# Tuning a Minibinder Against a Clostridial C_GCAxxG_C_C Protein

The target was a C_GCAxxG_C_C family protein from Clostridia, or possibly one domain of it.

Target sequence: MSAHSDRAAELFKQGFNCSQAVFAAFCDEFDMDEETALKVSAGLGGGVGRLREVCGTVTGASMVAGMLYGATDGSDHEKKALTYQKVQQIVDEFKKLNPSIVCRELLGLSPTASTPPTPEHRTDEFYKKRPCAQLVEDSAKAVDKILFGIED

Starting minibinder, 69 residues: SEERERYYRRLYERRRLFYQQLLNLRESGDDPDEEPDPAIYERYRQMVEAFDRAIASGGSLEAVARRFQ

Co-folded model of the target and the binder:
Amino acid sequence: MSAHSDRAAELFKQGFNCSQAVFAAFCDEFDMDEETALKVSAGLGGGVGRLREVCGTVTGASMVAGMLYGATDGSDHEKKALTYQKVQQIVDEFKKLNPSIVCRELLGLSPTASTPPTPEHRTDEFYKKRPCAQLVEDSAKAVDKILFGIED
Amino acid sequence: SEERERYYRRLYERRRLFYQQLLNLRESGDDPDEEPDPAIYERYRQMVEAFDRAIASGGSLEAVARRFQ
Repeated sequence: MSAHSDRAAELFKQGFNCSQAVFAAFCDEFDMDEETALKVSAGLGGGVGRLREVCGTVTGASMVAGMLYGATDGSDHEKKALTYQKVQQIVDEFKKLNPSIVCRELLGLSPTASTPPTPEHRTDEFYKKRPCAQLVEDSAKAVDKILFGIED
Repeated sequence: SEERERYYRRLYERRRLFYQQLLNLRESGDDPDEEPDPAIYERYRQMVEAFDRAIASGGSLEAVARRFQ
């Protein structure tokens, strides 16, 4: 367990969503205060605002890549491509043990399932029955490996 | 190699756990925002059964993993 994956797990257990947990666990690597990191990632949980699209652990990891590699000049084709390459490498690592990056698929939900914005209560049952805690650890470890060269 | 075999056993364990978690979620889901997708469940049932058969018969876990890529 790396310090980042431990922190991500801790944040998730405190009730933060998957994107908050993964992104904010790395905020010291790019000199962002944790409150700001939690706010900027907050909308990406539940597969983008509970719409069950891209998993929050993946969107959180993508934001870390953006903070480290992201172009601030819109014409910088090479930096934009490098950022995408890093995200794809993180996703490839994540998918070694996980079958999808889509929240709906990871939770086994029908495409026609409703998507109310109501967050789930964080009970022992929530953590036991859902894969999300494992996905948080997996994503944080993938970020460590791909962006920081840290292997566990 | 031993590393390759360890990876595929770990993959099997993760897929088995994932399927168990899906079954638990389906059992508790009455709400319309918890509606299960039968196709997802059937895919993972087939995959876990194929892994189980490979373990029981000394077959290839790697071959099962590639079949369900």

The site combined helical surfaces, around target residues Lys96 to Leu107 and Lys128 to Asp138, with a loop running from Gly108 through Pro116 and the nearby Arg50. The binder's first helix lay against the helical part, while the loop that followed it ran along the target's loop.

All structures and outcomes here were predicted by a computational model, and none was verified in the laboratory. Each mutant was made from and compared with the current lead, the best design so far.

## 1. p.Leu11Gln

Leu11, in the binder's first helix, rested against target Leu97. The mutant ranked lower and was set aside. Gln11 formed a hydrogen bond to the backbone of target Lys96 but gave up the Leu97 contact, suggesting that a polar bond was a poor trade for hydrophobic packing here.

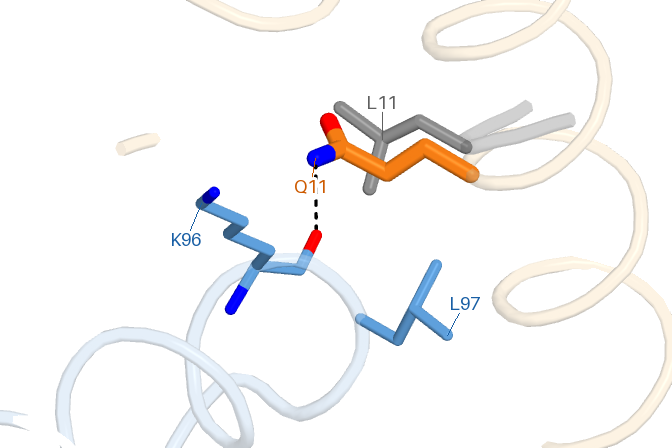
The site of p.Leu11Gln, with the old side chain in gray, the new one in orange, and target Lys96 and Leu97 in blue. The close-ups each come from a single predicted structure, whose polar contacts are dashed; a bond that most other predictions lack is treated as absent in the text.

## 2. p.Asp33Glu and p.Glu35Gly

In the binder's loop, Asp33 formed a salt bridge with target Arg50 and contacted Ser114 and Pro116. Binder Glu35 hydrogen-bonded to target Ser110 and Thr112 and touched Ala113. This mutant was a far poorer predicted binder. Both new residues only grazed the target, and binder Phe18 shifted from target Pro99 and Pro131 to Leu107 and Gly108. Glycine may have loosened the loop, although neither mutation was tested alone.

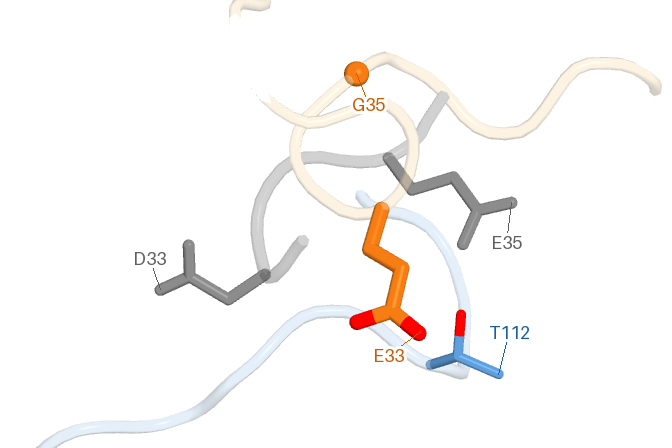
Mutations p.Asp33Glu and p.Glu35Gly near target Thr112, with the old binder overlaid on the new pose.

## 3. p.Arg14Met

Arg14, in the binder's first helix, lay against target Leu97 and Gln134, hydrogen-bonded to Asn98 and formed a salt bridge with Asp138. The mutant was predicted to bind much more weakly, and it could not be placed reliably on the target. Methionine is long but uncharged, so the loss of arginine's polar interactions was the likely cause.

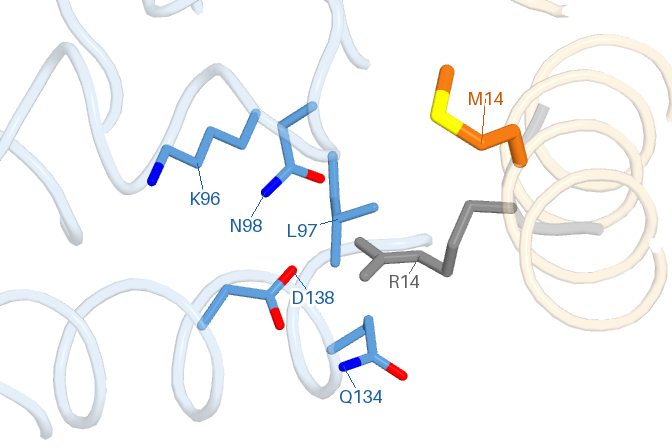
Mutation p.Arg14Met overlaid on the earlier pose, among target Lys96, Leu97, Asn98, Gln134 and Asp138.

## 4. p.Arg14Gln and p.Glu35Asn

Binder Arg14 paired with target Asp138, while binder Glu35 bonded to target Ser110 and Thr112. With neutral amides at both positions, the design ranked far worse. No dependable arrangement of the complex emerged. Glutamine can hydrogen-bond but cannot form a salt bridge, which may explain the drop, though shortening residue 35 could have contributed.

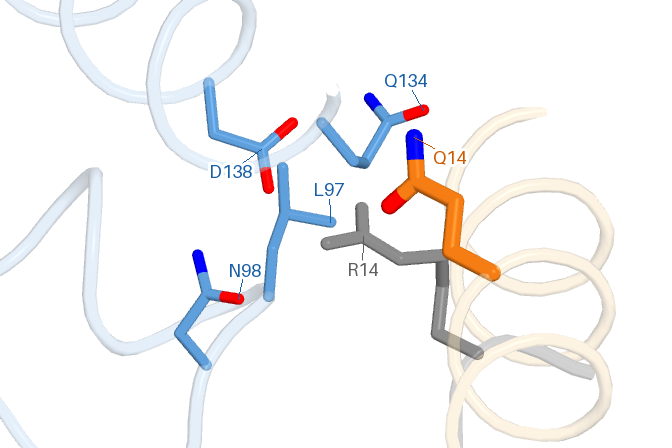
Mutation p.Arg14Gln with target Leu97, Asn98, Gln134 and Asp138.

## 5. p.Ser28Pro and p.Asp33Leu

Ser28, at the end of the binder's first helix, only brushed target Lys129, and binder Asp33 paired with target Arg50. The mutant ranked about the same, so the starting design remained the current lead. Neither new residue kept a consistent contact. Binder Leu17 gained packing against target Pro131 and Gln134, and binder Gln21 moved its hydrogen bond from the backbone of target Arg130 to that of Leu107. The Arg50 salt bridge seemed dispensable, or these changes offset its loss.

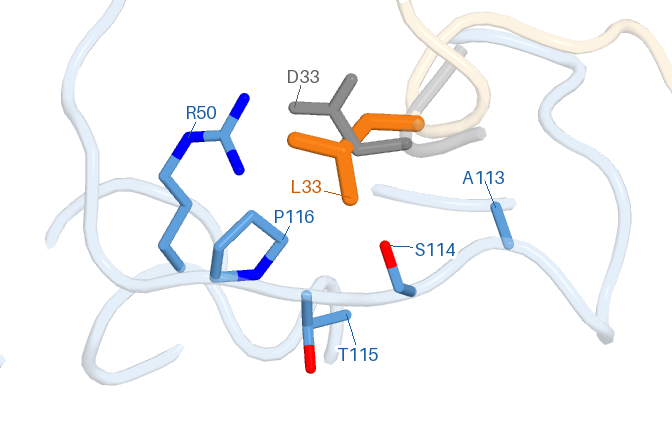
Mutation p.Asp33Leu beside target Arg50 and Ala113 through Pro116.

## 6. p.Asp37Asn and p.Tyr44Phe

Asp37, in the binder's loop, shared a backbone hydrogen bond with target Gly108 and touched Ser110. Tyr44, in the binder's second helix, scarcely reached target Pro99. The mutant was predicted to bind more tightly and became the current lead, carrying both mutations forward.

Asn37 kept the old contacts, Phe44 settled against Pro99, and binder Ile40 gained contact with target Glu105. Dropping the hydroxyl may have suited the nonpolar proline ring, and removing a negative charge may also have helped, but the two effects were not separated.

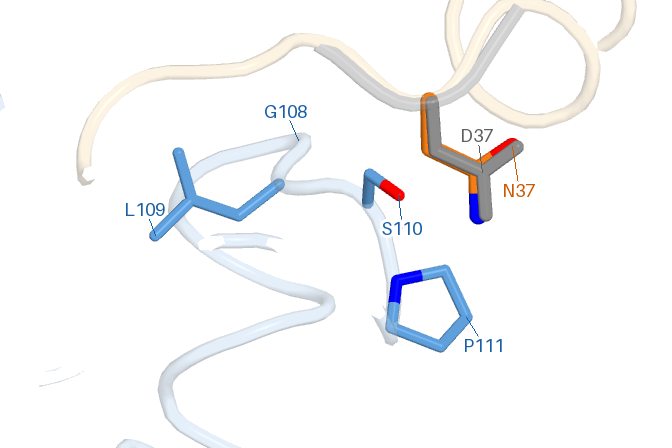
Mutation p.Asp37Asn alongside target Gly108, Leu109, Ser110 and Pro111.

## 7. p.Pro32Gln

Pro32, in the binder's loop, made a backbone-to-backbone hydrogen bond with target Ser114. Predicted binding was essentially unchanged, and the mutation was not kept. Gln32 had no persistent target contact, which suggested that this bond contributed little.

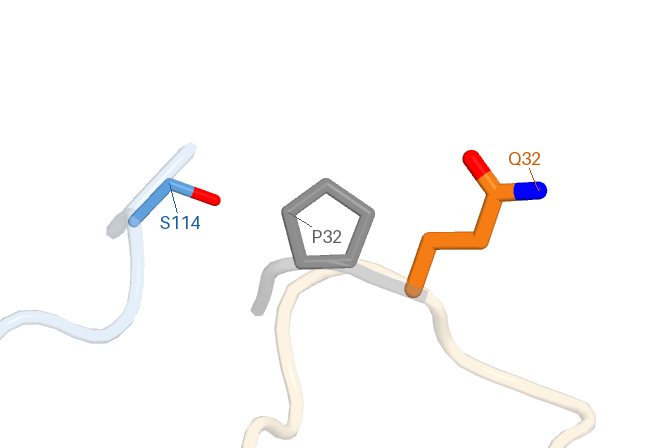
Mutation p.Pro32Gln with target Ser114.

## 8. p.Arg14Glu

In the current lead, binder Arg14 engaged target Leu97, Asn98 and Asp138. Reversing its charge was predicted to diminish binding sharply. The mutant's placement was uncertain, but glutamate would probably repel Asp138, in keeping with a need for positive charge here.

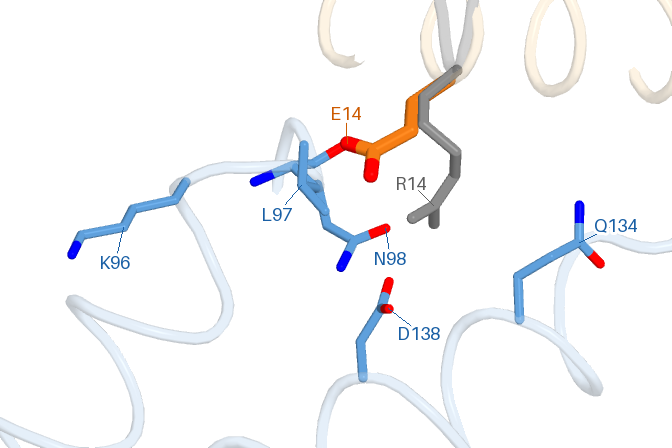
Mutation p.Arg14Glu overlaid on the earlier pose, among target Lys96, Leu97, Asn98, Gln134 and Asp138.

## 9. p.Leu25Ala and p.Asn37Ile

Leu25, in the binder's first helix, leaned on target Lys129, and binder Asn37 met target Gly108 and Ser110. The mutant ranked far lower and yielded no trustworthy interface. Alanine may have removed useful packing, or isoleucine may have disturbed the loop; this pair alone could not tell the two apart.

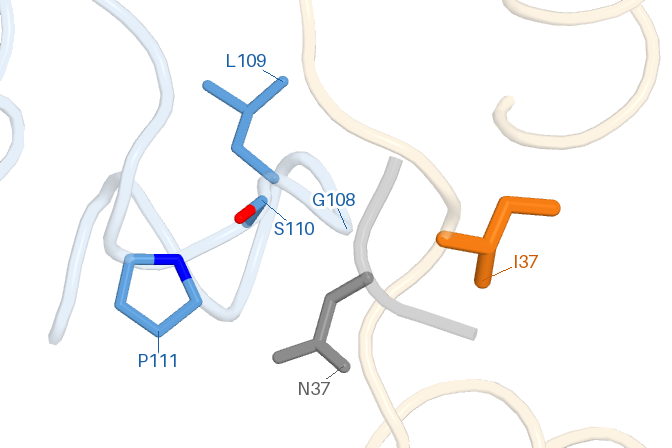
Mutation p.Asn37Ile superimposed on the earlier pose, beside target Gly108 through Pro111.

## 10. p.Pro32Glu

Binder Pro32 met target Ser114 through their backbones. With glutamate there, the mutant ranked about level with the current lead and was not adopted. Glu32 preserved that hydrogen bond. As with glutamine, the position appeared to have little need for proline's rigid ring.

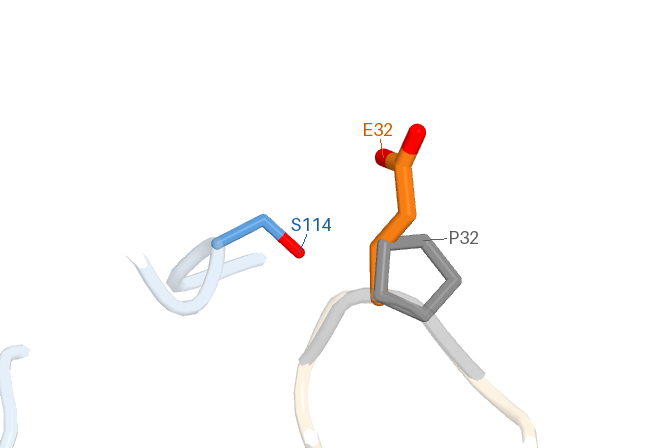
Mutation p.Pro32Glu with target Ser114.

## 11. p.Tyr7Trp and p.Gln21Leu

Both positions lay in the binder's first helix. Tyr7 touched target Lys96 and Leu97 and hydrogen-bonded to the Lys96 backbone. Gln21 touched target Lys129 and bonded to Gln134 and the backbones of Lys128 and Arg130. The mutant was a much poorer predicted binder, with no reliable docking. Tryptophan lacks tyrosine's hydroxyl and leucine lacks glutamine's amide, so lost hydrogen bonds at either position could have been responsible.

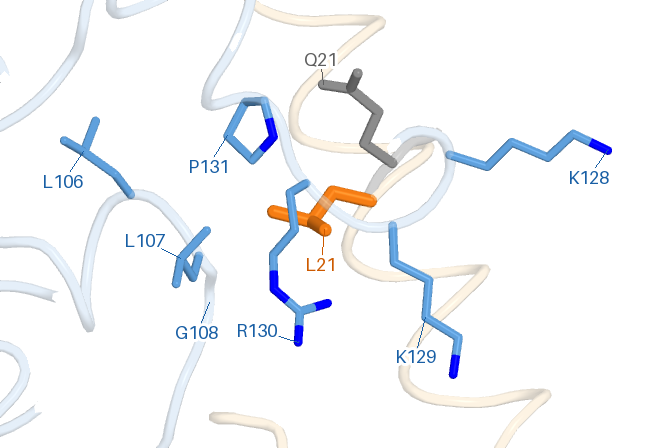
Mutation p.Gln21Leu with target Leu106 through Gly108 and Lys128 through Pro131.

## 12. p.Leu11Asp and p.Leu25Gln

Binder Leu11 and Leu25 packed against target Leu97 and Lys129, respectively. Making both polar was predicted to diminish binding greatly, and the new contacts could not be established. A charge beside Leu97 was plausibly costly, echoing p.Leu11Gln, although the share due to Gln25 was unknown.

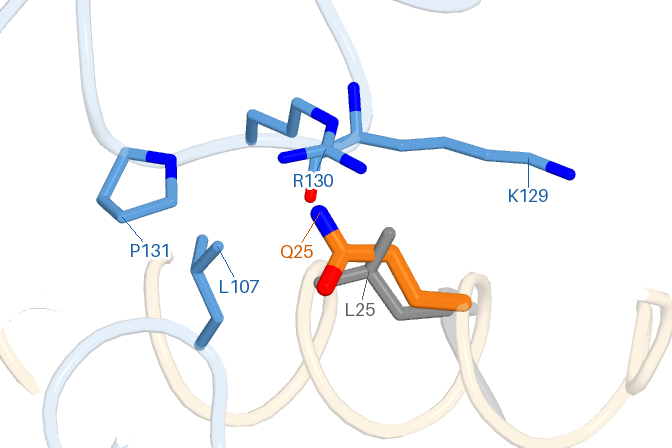
Mutation p.Leu25Gln overlaid on the earlier pose, near target Leu107, Lys129, Arg130 and Pro131.

## 13. p.Asn37Ile

Binder Asn37 held its backbone bond to target Gly108 and lay against Ser110. This single mutant ranked far worse, and its position on the target was unresolved. Isoleucine alone was therefore enough to produce a drop like that of mutant 9, leaving the effect of p.Leu25Ala open. Aspartate and asparagine readily adopt turn geometries that beta-branched isoleucine disfavors, so the side chain may have mattered by shaping the backbone.

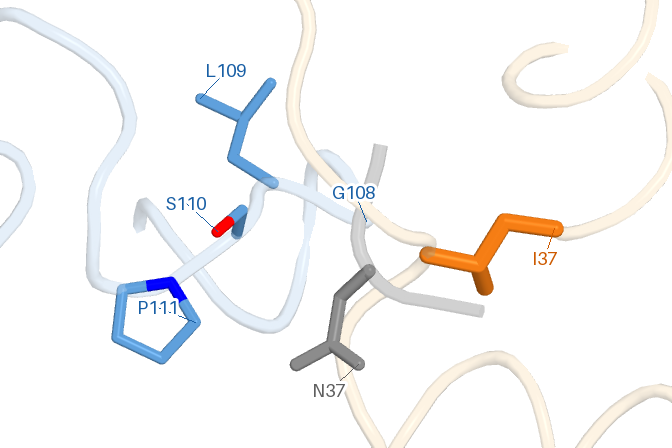
Mutation p.Asn37Ile laid over the earlier pose, with target Gly108, Leu109, Ser110 and Pro111.

## 14. p.Leu23Arg

Leu23, in the binder's first helix, had no consistent contact with the target. The mutant ranked higher and became the current lead, adding Arg23 to Asn37 and Phe44.

Arg23 had no regular target partner either. Nearby, binder Asn24 gained packing and a hydrogen bond with target Lys128, and binder Gln21 gained packing against target Arg130. Binder Leu22 and Tyr41 lost their contacts with target Leu107 and Gly108, respectively. Arginine may have suited an exposed position better than leucine, but the contacts offered no direct explanation.

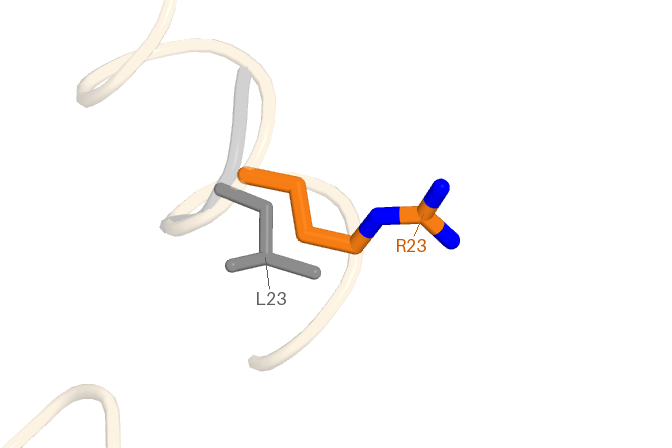
Mutation p.Leu23Arg, with no target residue near enough to be drawn.

## 15. p.Leu11Phe and p.Glu34Asp

Binder Leu11 sat against target Leu97, and Glu34 in the binder's loop formed salt bridges with target Lys129 and Arg130. The mutant was predicted to bind far more weakly and gave no convincing complex. Both mutations preserved chemical class but altered size: phenylalanine may have crowded Leu97, or aspartate may have fallen short of its partners.

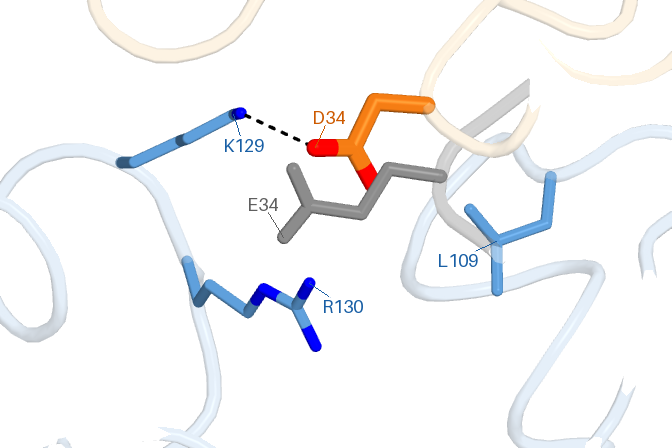
Mutation p.Glu34Asp with target Leu109, Lys129 and Arg130.

## 16. p.Ser28Ala

Binder Ser28 made only glancing contact with target Lys129. The mutant ranked far lower and could not be positioned with confidence. The contacts did not explain this. Serine can stabilize helix ends, but proline had been tolerated here alongside p.Asp33Leu in the starting design, so no general need for the hydroxyl could be inferred.

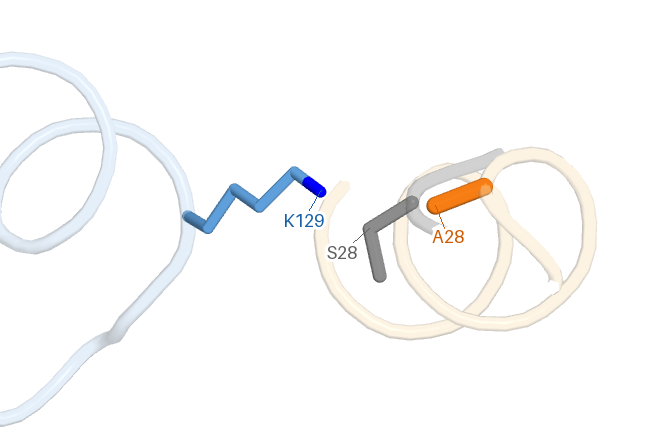
Mutation p.Ser28Ala with target Lys129.

## 17. p.Arg14Gln and p.Asp33Val

Binder Arg14 and Asp33 formed salt bridges with target Asp138 and Arg50, respectively. Neutralizing both gave a far poorer predicted binder, whose interface was uncertain. Losing Arg14 was the likelier cause, since every mutant lacking it ranked far lower, whereas Asp33 had once been replaced without a net penalty.

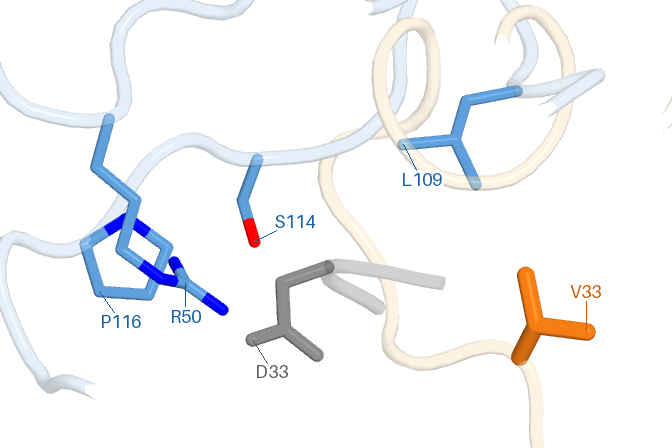
Mutation p.Asp33Val overlaid on the earlier pose, near target Arg50, Leu109, Ser114 and Pro116.

## The resulting design and its lessons

The best design was mutant 14, carrying p.Leu23Arg, p.Asp37Asn and p.Tyr44Phe. It ranked far better than the start, and its interface was predicted with confidence.

Final sequence: SEERERYYRRLYERRRLFYQQLRNLRESGDDPDEEPNPAIYERFRQMVEAFDRAIASGGSLEAVARRFQ

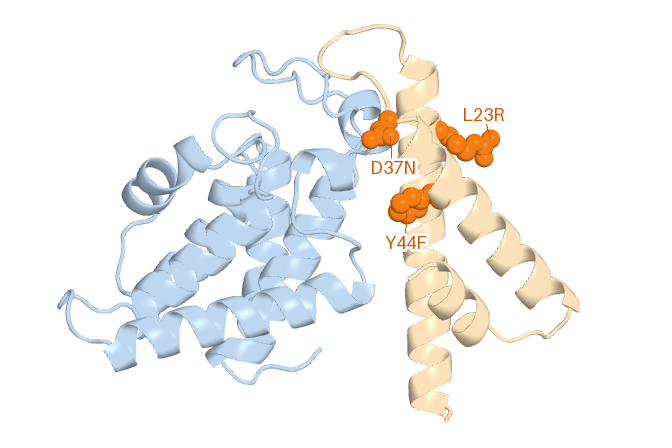
The whole final complex, with the target in pale blue, the binder in pale orange and side chains that differ from the start as orange spheres.

Most clearly, the predictions favored arginine at binder position 14, reaching target Asn98 and Asp138, and leucine at position 11, against target Leu97. Binder Phe18 and Phe44 supplied aromatic packing around target Pro99, though Phe18 was never varied and Phe44 arrived together with Asn37. The predictions also supported keeping the binder's hydrogen-bonding Tyr7, Gln21 and Glu35, hydrophobic Leu25 and long, acidic Glu34, although that evidence came only from paired mutations.

Along the target's loop, the predictions favored backbone pairing, with a small polar residue such as asparagine at binder position 37. Binder position 32 was tolerant, while arginine at 23 and serine over alanine at 28 were preferred for unclear reasons. The changes to avoid for predicted binding were removing or reversing the charge at 14, making 11 polar, and placing isoleucine at 37 or alanine at 28.